The target is UPF0102 protein BGO76_02070, from unclassified Caedibacter.

Target sequence: MQAERKGRWAERISRILLRLKGYQILATRYKTPVGEIDIIAKRRKILAIIEVKARSTQSLALESLGFSQQQRIQRAATWFLSKNPKLASLQVRFDIILVLPLRWNHLQNMWFIQNGD

Starting minibinder sequence: MEEDEEDRFIRLSAKNLVREFMEILEGTENPRKFFRLFLDVIEEYSFDVNSEIGKKLRKKFKAEFEPKIDGLSKEEKKKFIRENIEEFLRILD

Structure prediction before any mutation:
């Protein structure tokens, strides 16, 4: 419950900062039978599938990123595109936003390019 | 320390986010949209922090939106916005 405030804050400010940087927010907390995506946004030819991590340090945030979570996010992205075929021409990019006490880091292109099981 | 860990996380990350706003401010082509996004930060911060600081922020910045920047030139808008960001940072210190 207390940790939920930090997560809600991180997701909300990430959407604001993305809008400041020119992204159009397409969906938030996008739920599917196969997984959930924190933020789906686009800018120019990029469709960004974004996971938000709110942690005290960068190492803790990166440690929380697991293969099974990556797979669920990839499946949810495929589901989203099946429901939005006009977006299929965009370049899909899987990103992480790290919200730390002293910085905000948008780590672009963190997986999917390496999708060789 | 009297501030709980989540309030501290929220306060520190808000300060850093607003410093990002300051860095972008001088180059923005749309000061009105910029300021609206900054006020959204204040509103979100005030909602998640139920303290005397949060109440002060809500009161101070809630009524400052749009009417005060109408009629200002682009550079006057940026100056006004810079002053508000600096005040927000001071309140969080």
């Amino acid at each position: 419950m207390q940790a939920e405030r930090k997560g809600r804050w991180a997701e909300r400010i990430s959407r604001i900062l993305l809008r400041l940087k020119g992204y159009q927010i397409l969906a938030t907390r996008y739920k599917t039978p196969v997984g959930e995506i924190d933020i789906i946004a686009k800018r120019r030819k990029i469709l960004a599938i974004i996971e938000v991590k709110a942690r005290s340090t960068q190492s803790l945030a990166l440690e929380s990123l697991g293969f099974s979570q990556q797979q669920r996010i990839q499946r949810a992205a495929t589901w989203f595109l099946s429901k939005n075929p006009k977006l299929a021409s965009l370049q899909v990019r899987f990103d992480i936003i790290l919200v730390l006490p002293l910085r905000w880091n948008h780590l672009q292109n963190m997986w999917f390019i390496q999708n060789g099981d | 320390m009297e501030e709980d860990e989540e309030d501290r996380f929220i306060r520190l990350s808000a300060k850093n986010l607003v410093r990002e706003f300051m860095e972008i401010l001088e180059g923005t082509e749309n000061p009105r949209k910029f300021f609206r996004l900054f006020l959204d930060v204040i509103e979100e911060y005030s909602f998640d922090v139920n303290s005397e600081i949060g109440k002060k922020l809500r009161k101070k910045f809630k009524a400052e939106f749009e009417p005060k920047i109408d009629g200002l030139s682009k550079e006057e808008k940026k100056k006004f916005i810079r002053e508000n960001i600096e005040e927000f940072l001071r309140i969080l210190d």

All structures and binding outcomes here are computed predictions, not measurements.

## Variant 1

Upon mutations p.Asn16Thr and p.Asp40Glu, the complex with the target is predicted to form more readily. Like the asparagine before it, binder Thr16 lies against target Leu102 and Arg103, but it also reaches Trp104 and hydrogen-bonds to the Pro101 backbone. Binder Glu40 preserves the salt bridge to target Arg19. The new contacts suggest that threonine suits this edge of the site, although neither mutation is tested alone. This variant becomes the template, the design on which further mutations are made.

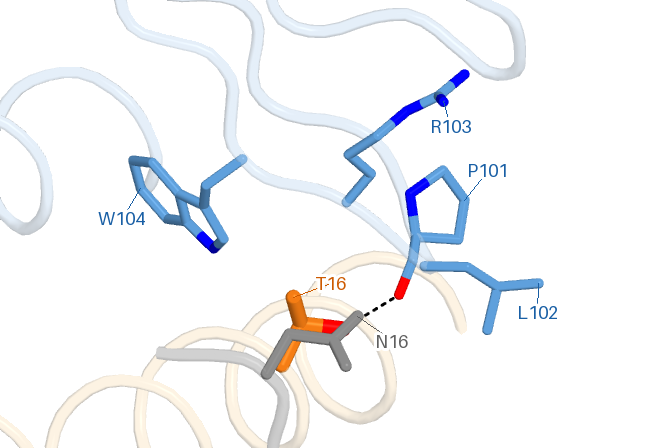
Mutation p.Asn16Thr beside target Pro101 to Trp104, with the old side chain gray, the new one orange and target residues blue. Here and below, any dashes link polar atoms that lie close in one sampled model; some don't hold up in repeat predictions, and the text doesn't count them.

## Variant 2

Once p.Ile24Tyr and p.Asp48Met are introduced, the modelled interaction with the target strengthens. In the binder's first helix, Tyr24 keeps the contact with target Leu20 and adds a hydrogen bond to Lys21. In the second helix, Met48 trades a salt bridge with target Arg12 for packing against Arg8, Trp9 and Arg12. Either added reach could explain the gain, and both mutations enter the template.

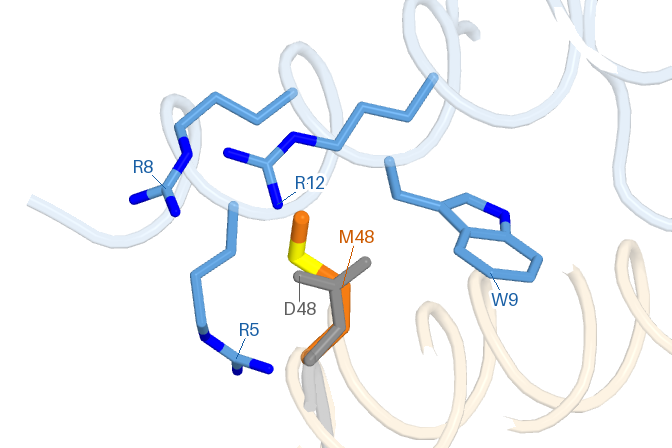
Mutation p.Asp48Met with target Arg5, Arg8, Trp9 and Arg12.

## Variant 3

With the template as the baseline, p.Glu6Arg, p.Phe9Tyr and p.Glu44Tyr sharply lower predicted affinity. No reliable binding arrangement emerges, so any explanation rests on the old contacts. Binder Glu6 and Glu44 face target Arg5 and Arg12, respectively, and removing both acids probably spoils the charge match. Binder Tyr9 also brings a hydroxyl toward the largely nonpolar target patch of Ala54, Val99, Leu100 and Pro101.

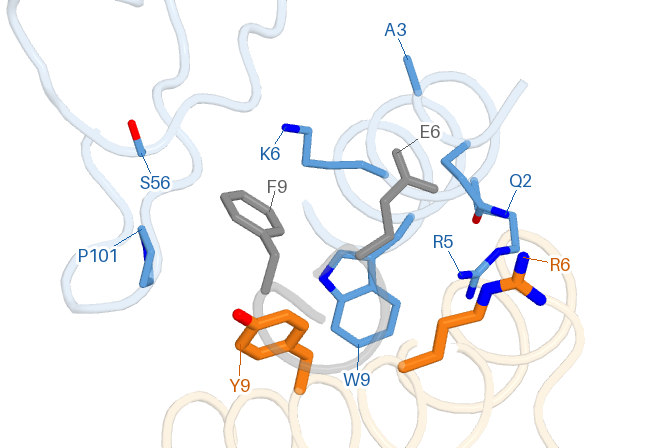
Mutations p.Phe9Tyr and p.Glu6Arg, overlaid on the template's pose, near target Arg5, Lys6, Trp9 and Pro101.

## Variant 4

Upon mutations p.Ile10Glu, p.Tyr45Leu and p.Phe47Met, the complex is expected to form far less readily. Binder Glu10 gains a salt bridge to target Arg5 but sets a charge beside Trp9, while binder Leu45 loses the tyrosine's contact with that same ring. Binder position 47 remains peripheral. Poorer nonpolar cover for target Trp9 plausibly outweighs the new ion pair.

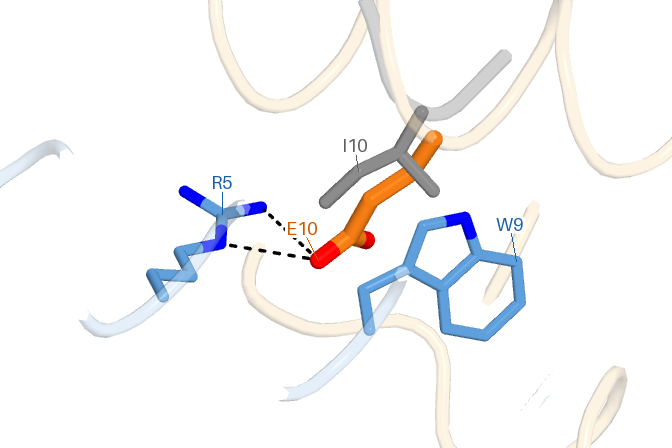
Mutation p.Ile10Glu with target Arg5 and Trp9.

## Variant 5

Once p.Glu6Asp and p.Met48Ala are introduced, the predicted interaction persists essentially unaltered. Both shorter side chains touch less of the target: binder Asp6 retains only Lys6, and Ala48 retains Trp9 and a backbone hydrogen bond to Arg5. A new salt bridge from binder Glu44 to target Arg8 may compensate. Methionine's bulk thus seems dispensable, but the template stays as it is.

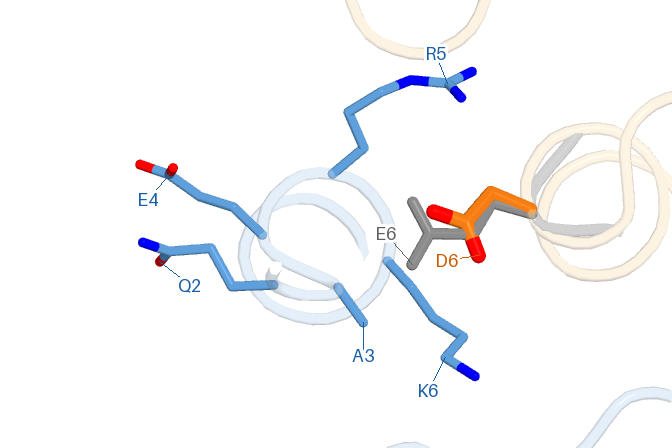
Mutation p.Glu6Asp beside target Gln2 to Lys6.

## Variant 6

Relative to the template, p.Glu44Arg and p.Tyr45Trp greatly lower computed affinity, and the binder cannot be placed with confidence. An arginine at binder position 44 would confront target Arg12, formerly its salt-bridge partner. The larger ring at 45 may also crowd target Trp9.

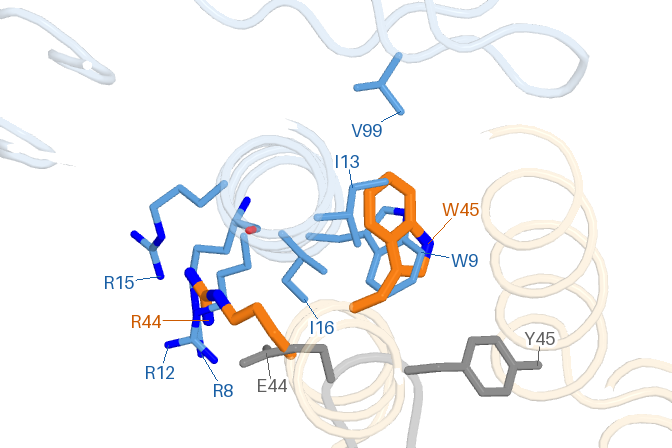
Mutations p.Glu44Arg and p.Tyr45Trp, overlaid on the template's pose, near target Arg8, Trp9, Arg12 and Ile16.

## Variant 7

Upon mutations p.Leu17Phe, p.Val49Gln and p.Arg58Tyr, the modelled complex forms more readily. Binder Leu17 touched target Ile13 and Leu17; the broader phenylalanine covers Ile16 as well, a good match for this aliphatic helix face. Binder Gln49, like the valine, only grazes target Arg5, and position 58 makes no lasting target contact. Phe17 is therefore the likeliest contributor, though it is not isolated. All three mutations join the template.

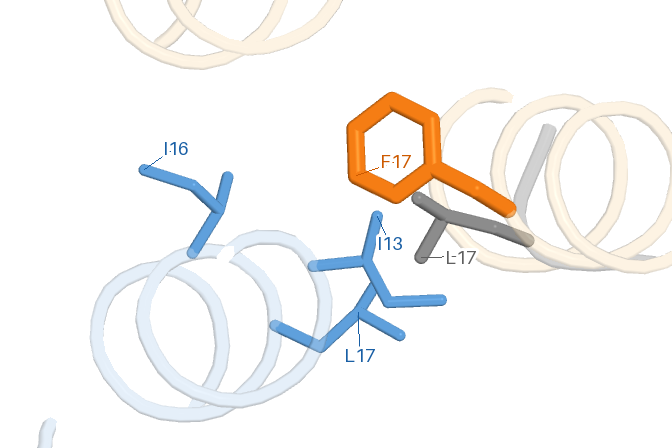
Mutation p.Leu17Phe with target Ile13, Ile16 and Leu17.

## Variant 8

Once p.Gly27Thr and p.Ile85Leu are introduced, the predicted interaction weakens. Neither binder position holds a steady target contact before or after, so direct contacts do not explain the result. Binder Tyr24 loses a hydrogen bond to the target Leu20 backbone, perhaps reflecting a shift in the binder's helices.

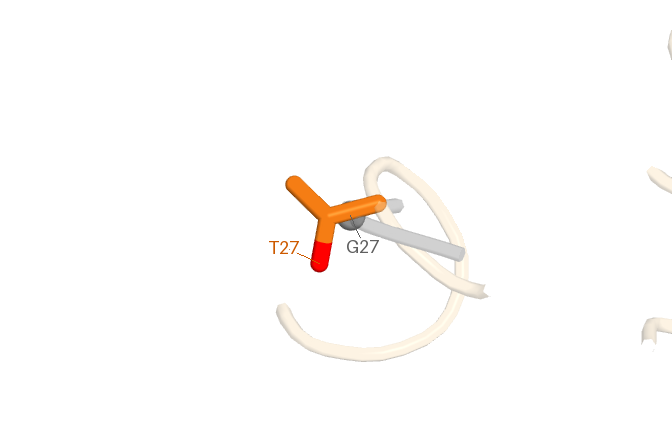
Mutation p.Gly27Thr, with no target residue close enough to draw.

## Variant 9

With the template as the baseline, p.Leu12Val and p.Ser13Phe steeply lower expected affinity, leaving the docking uncertain. Binder Leu12 normally rests on target Pro101 and Leu102. Ser13 hydrogen-bonds to target Trp9 while its backbone bonds to that of Pro101. Phenylalanine cannot replace the serine hydroxyl and is probably too large for this close approach.

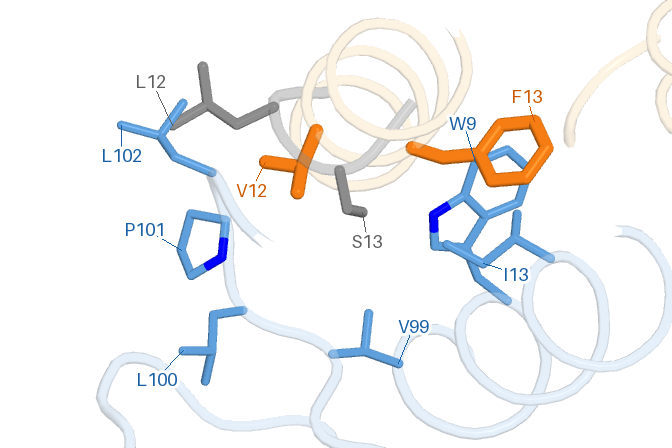
Mutations p.Ser13Phe and p.Leu12Val, overlaid on the template's pose, near target Trp9, Ile13, Pro101 and Leu102.

## Variant 10

Upon mutations p.Leu12Tyr and p.Tyr45Met, the complex is predicted to form much less readily. Binder Tyr12 keeps target Pro101 but loses Leu102, and Met45 still touches target Trp9. These modest changes do not fully explain so large a drop. Shape may matter at both positions, since other replacements there also accompany large losses.

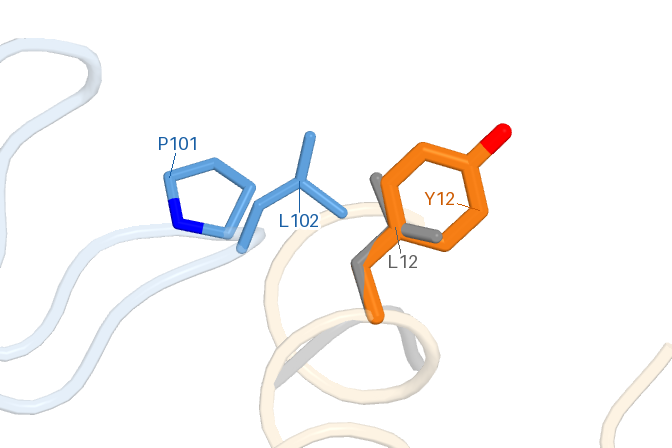
Mutation p.Leu12Tyr with target Pro101 and Leu102.

## Variant 11

Once p.Glu2Pro, p.Glu6Asp and p.Asp7Glu are introduced, the computed interaction remains much the same. Binder position 2 stays clear of the target. Positions 6 and 7 both give up salt bridges to target Arg5 and now only brush the surface. Since both remain acidic, overall charge may matter more here than exact pairing. The template is retained.

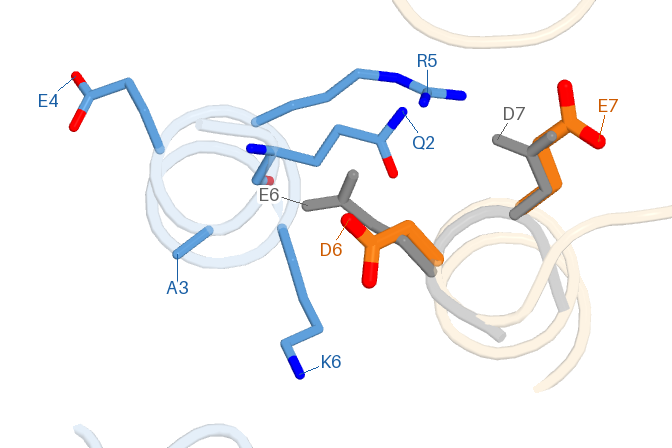
Mutations p.Glu6Asp and p.Asp7Glu beside target Gln2 to Lys6.

## Variant 12

Compared with the template, p.Ile10Ala, p.Leu12Gln and p.Glu40Phe drastically lower predicted affinity, and no trustworthy complex is obtained. Ala10 offers less surface to target Trp9, Gln12 presents a polar amide to target Pro101 and Leu102, and Phe40 cannot pair with target Arg19. Any of the three binder changes could be responsible.

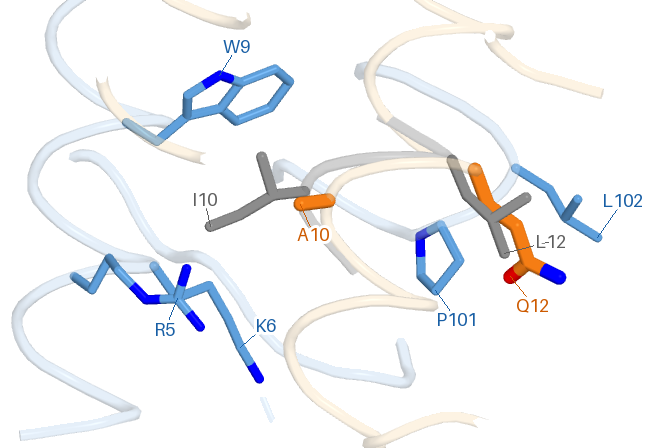
Mutations p.Leu12Gln and p.Ile10Ala with target Arg5, Lys6, Trp9, Pro101 and Leu102.

## Variant 13

Upon mutations p.Phe21His and p.Glu40Val, the modelled complex forms far less readily. The more polar binder His21 touches target Leu17 instead of Leu20. Binder Val40 keeps target Ile16 but forfeits the Arg19 salt bridge. The backbone of binder Ser13 also switches partners from target Pro101 to Trp104, suggesting that the first helix slips.

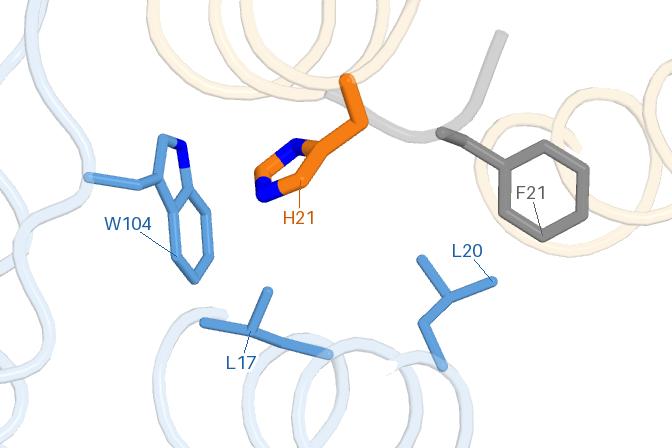
Mutation p.Phe21His with target Leu17, Leu20 and Trp104.

## Variant 14

Once p.Ile10Val, p.Leu37Tyr and p.Val41Ala are introduced, the expected interaction holds about level. Binder Val10 still covers target Lys6 and Trp9, and Tyr37 keeps the leucine's contacts with target Ile16, Arg19 and Leu20. Binder Ala41 largely withdraws from target Trp9 and Ile16, a loss perhaps offset by new salt bridges to target Arg8 and Arg12. These positions appear to tolerate some resizing, and the template stands.

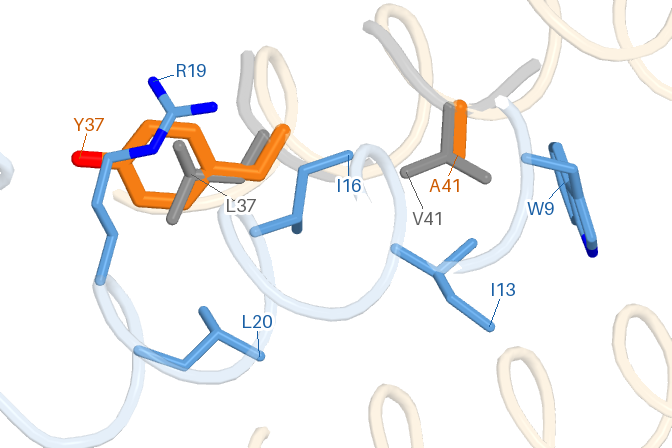
Mutations p.Leu37Tyr and p.Val41Ala with target Trp9, Ile13, Ile16, Arg19 and Leu20.

## Variant 15

With the template as the baseline, p.Phe9Glu, p.Phe17Ile and p.Phe21Val severely lower computed affinity. The binder's placement becomes unreliable. Its first helix loses three aromatic rings, which probably thins the packing on target Ile13, Ile16, Leu17 and Leu20 and leaves a charge facing Val99 to Pro101.

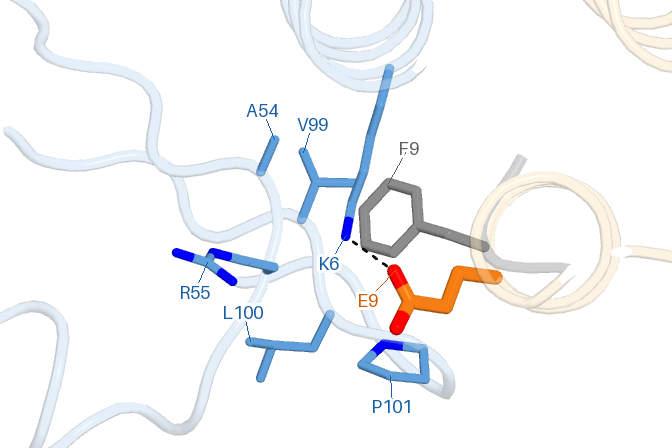
Mutation p.Phe9Glu with target Lys6, Ala54, Arg55 and Val99 to Pro101.

## Variant 16

Upon mutations p.Ala14Lys, p.Phe21Ile and p.Glu44Arg, the complex is predicted to form less readily. Binder Lys14 and Ile21 keep their contacts with target Trp9 and Leu20, respectively. Binder Arg44, however, leaves target Trp9 and Arg12 and settles near Arg19, another positive charge. As in variant 6, replacing this acid with a base probably works against the arginine-rich surface.

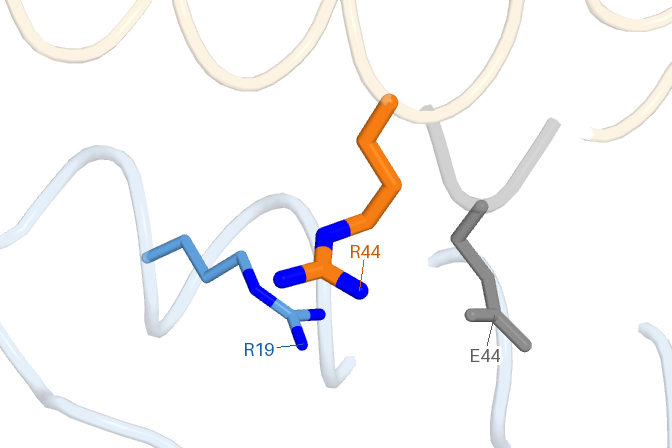
Mutation p.Glu44Arg near target Arg19, with the template overlaid on the new pose.

## Variant 17

Once p.Glu6Met and p.Glu40Leu are introduced, the modelled interaction weakens. Both new binder residues still touch the target, but the salt bridges to Arg5 and Arg19 disappear, as does the backbone bond between binder Ser13 and target Pro101. Variant 11 tolerates losing the Arg5 bridges, so the missing negative charge or the Arg19 pairing is the likelier cause.

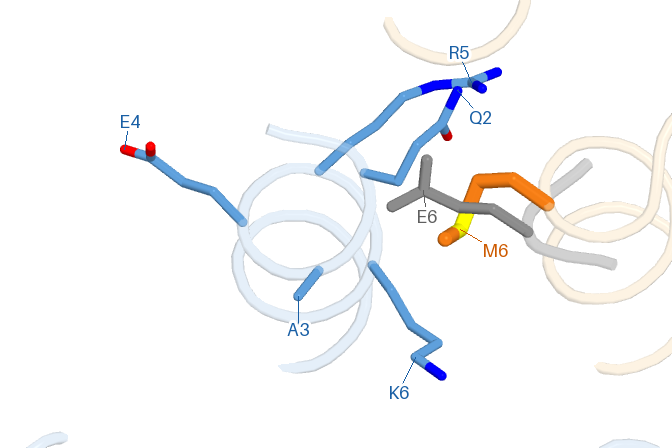
Mutation p.Glu6Met beside target Gln2 to Lys6.

## Variant 18

Relative to the template, p.Phe9Trp and p.Thr16Ser lower predicted affinity. Binder Trp9 keeps the phenylalanine's contacts and adds a hydrogen bond to the target Arg55 backbone. Binder Ser16, lacking threonine's methyl group, retains only target Leu102 and loses the hydrogen bond to Pro101. The contacts point toward position 16, although the larger ring may also fit less well.

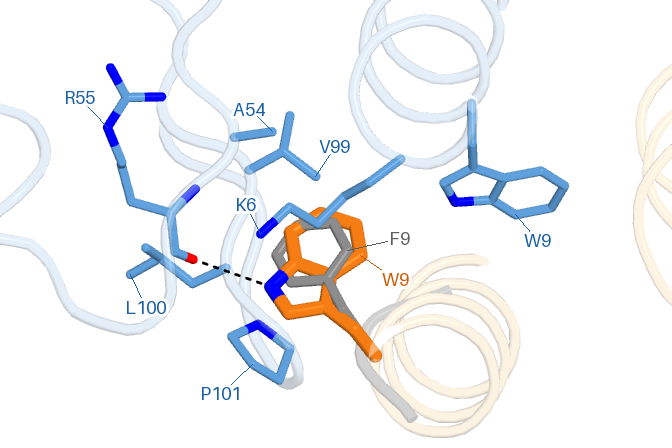
Mutation p.Phe9Trp with target Lys6, Trp9, Ala54, Arg55 and Val99 to Pro101.

## Variant 19

Upon mutations p.Ala14Lys and p.Leu37Lys, the complex is expected to form less readily. Binder Lys14 again touches target Trp9, while Lys37 keeps target Leu20 but loses the leucine's contacts with Ile16 and Arg19. Reduced nonpolar packing and two added positive charges opposite a basic helix offer a plausible explanation.

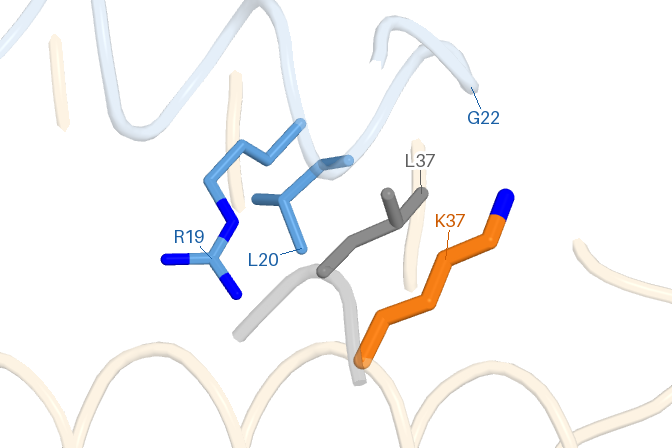
Mutation p.Leu37Lys near target Arg19, Leu20 and Gly22, with the template overlaid on the new pose.

## What the predictions favor

The best design is variant 7, which carries p.Asn16Thr, p.Leu17Phe, p.Ile24Tyr, p.Asp40Glu, p.Asp48Met, p.Val49Gln and p.Arg58Tyr. Its interface is modelled with confidence, and it is predicted to bind far better than the starting design.

Final sequence: MEEDEEDRFIRLSAKTFVREFMEYLEGTENPRKFFRLFLEVIEEYSFMQNSEIGKKLYKKFKAEFEPKIDGLSKEEKKKFIRENIEEFLRILD

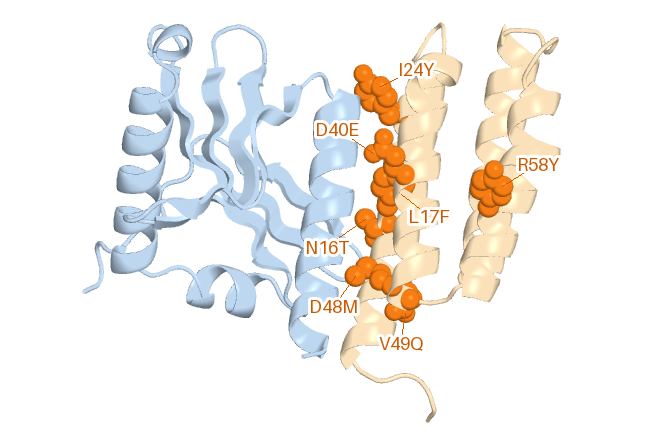
The final complex, with the target pale blue, the binder pale orange and side chains that differ from the start as orange spheres.

Because every variant combines mutations, preferences at single positions are inferences. The predictions favor nonpolar cover along the target's first helix. Binder Ile10, Ala14 and Tyr45 surround target Trp9, while Phe17, Phe21, Tyr24, Phe34 and Leu37 cover the stripe from target Ile13 to Leu20. Against target Val99 to Trp104, they favor binder Phe9 and Leu12 for packing, with the small hydrogen-bonding residues Ser13 and Thr16.

Around this core, the predictions favor acids: binder Glu40 opposite target Arg19, Glu44 opposite Arg12, and either acid at 6 and 7 near Arg5. Binder positions 10, 37, 41 and 48 allow some change in size. The changes to avoid are removing those acids, adding positive charge opposite the target's arginines, putting charged groups on the nonpolar patches, adding bulk at binder position 13, and replacing binder Phe9, Leu12, Phe21 or Tyr45.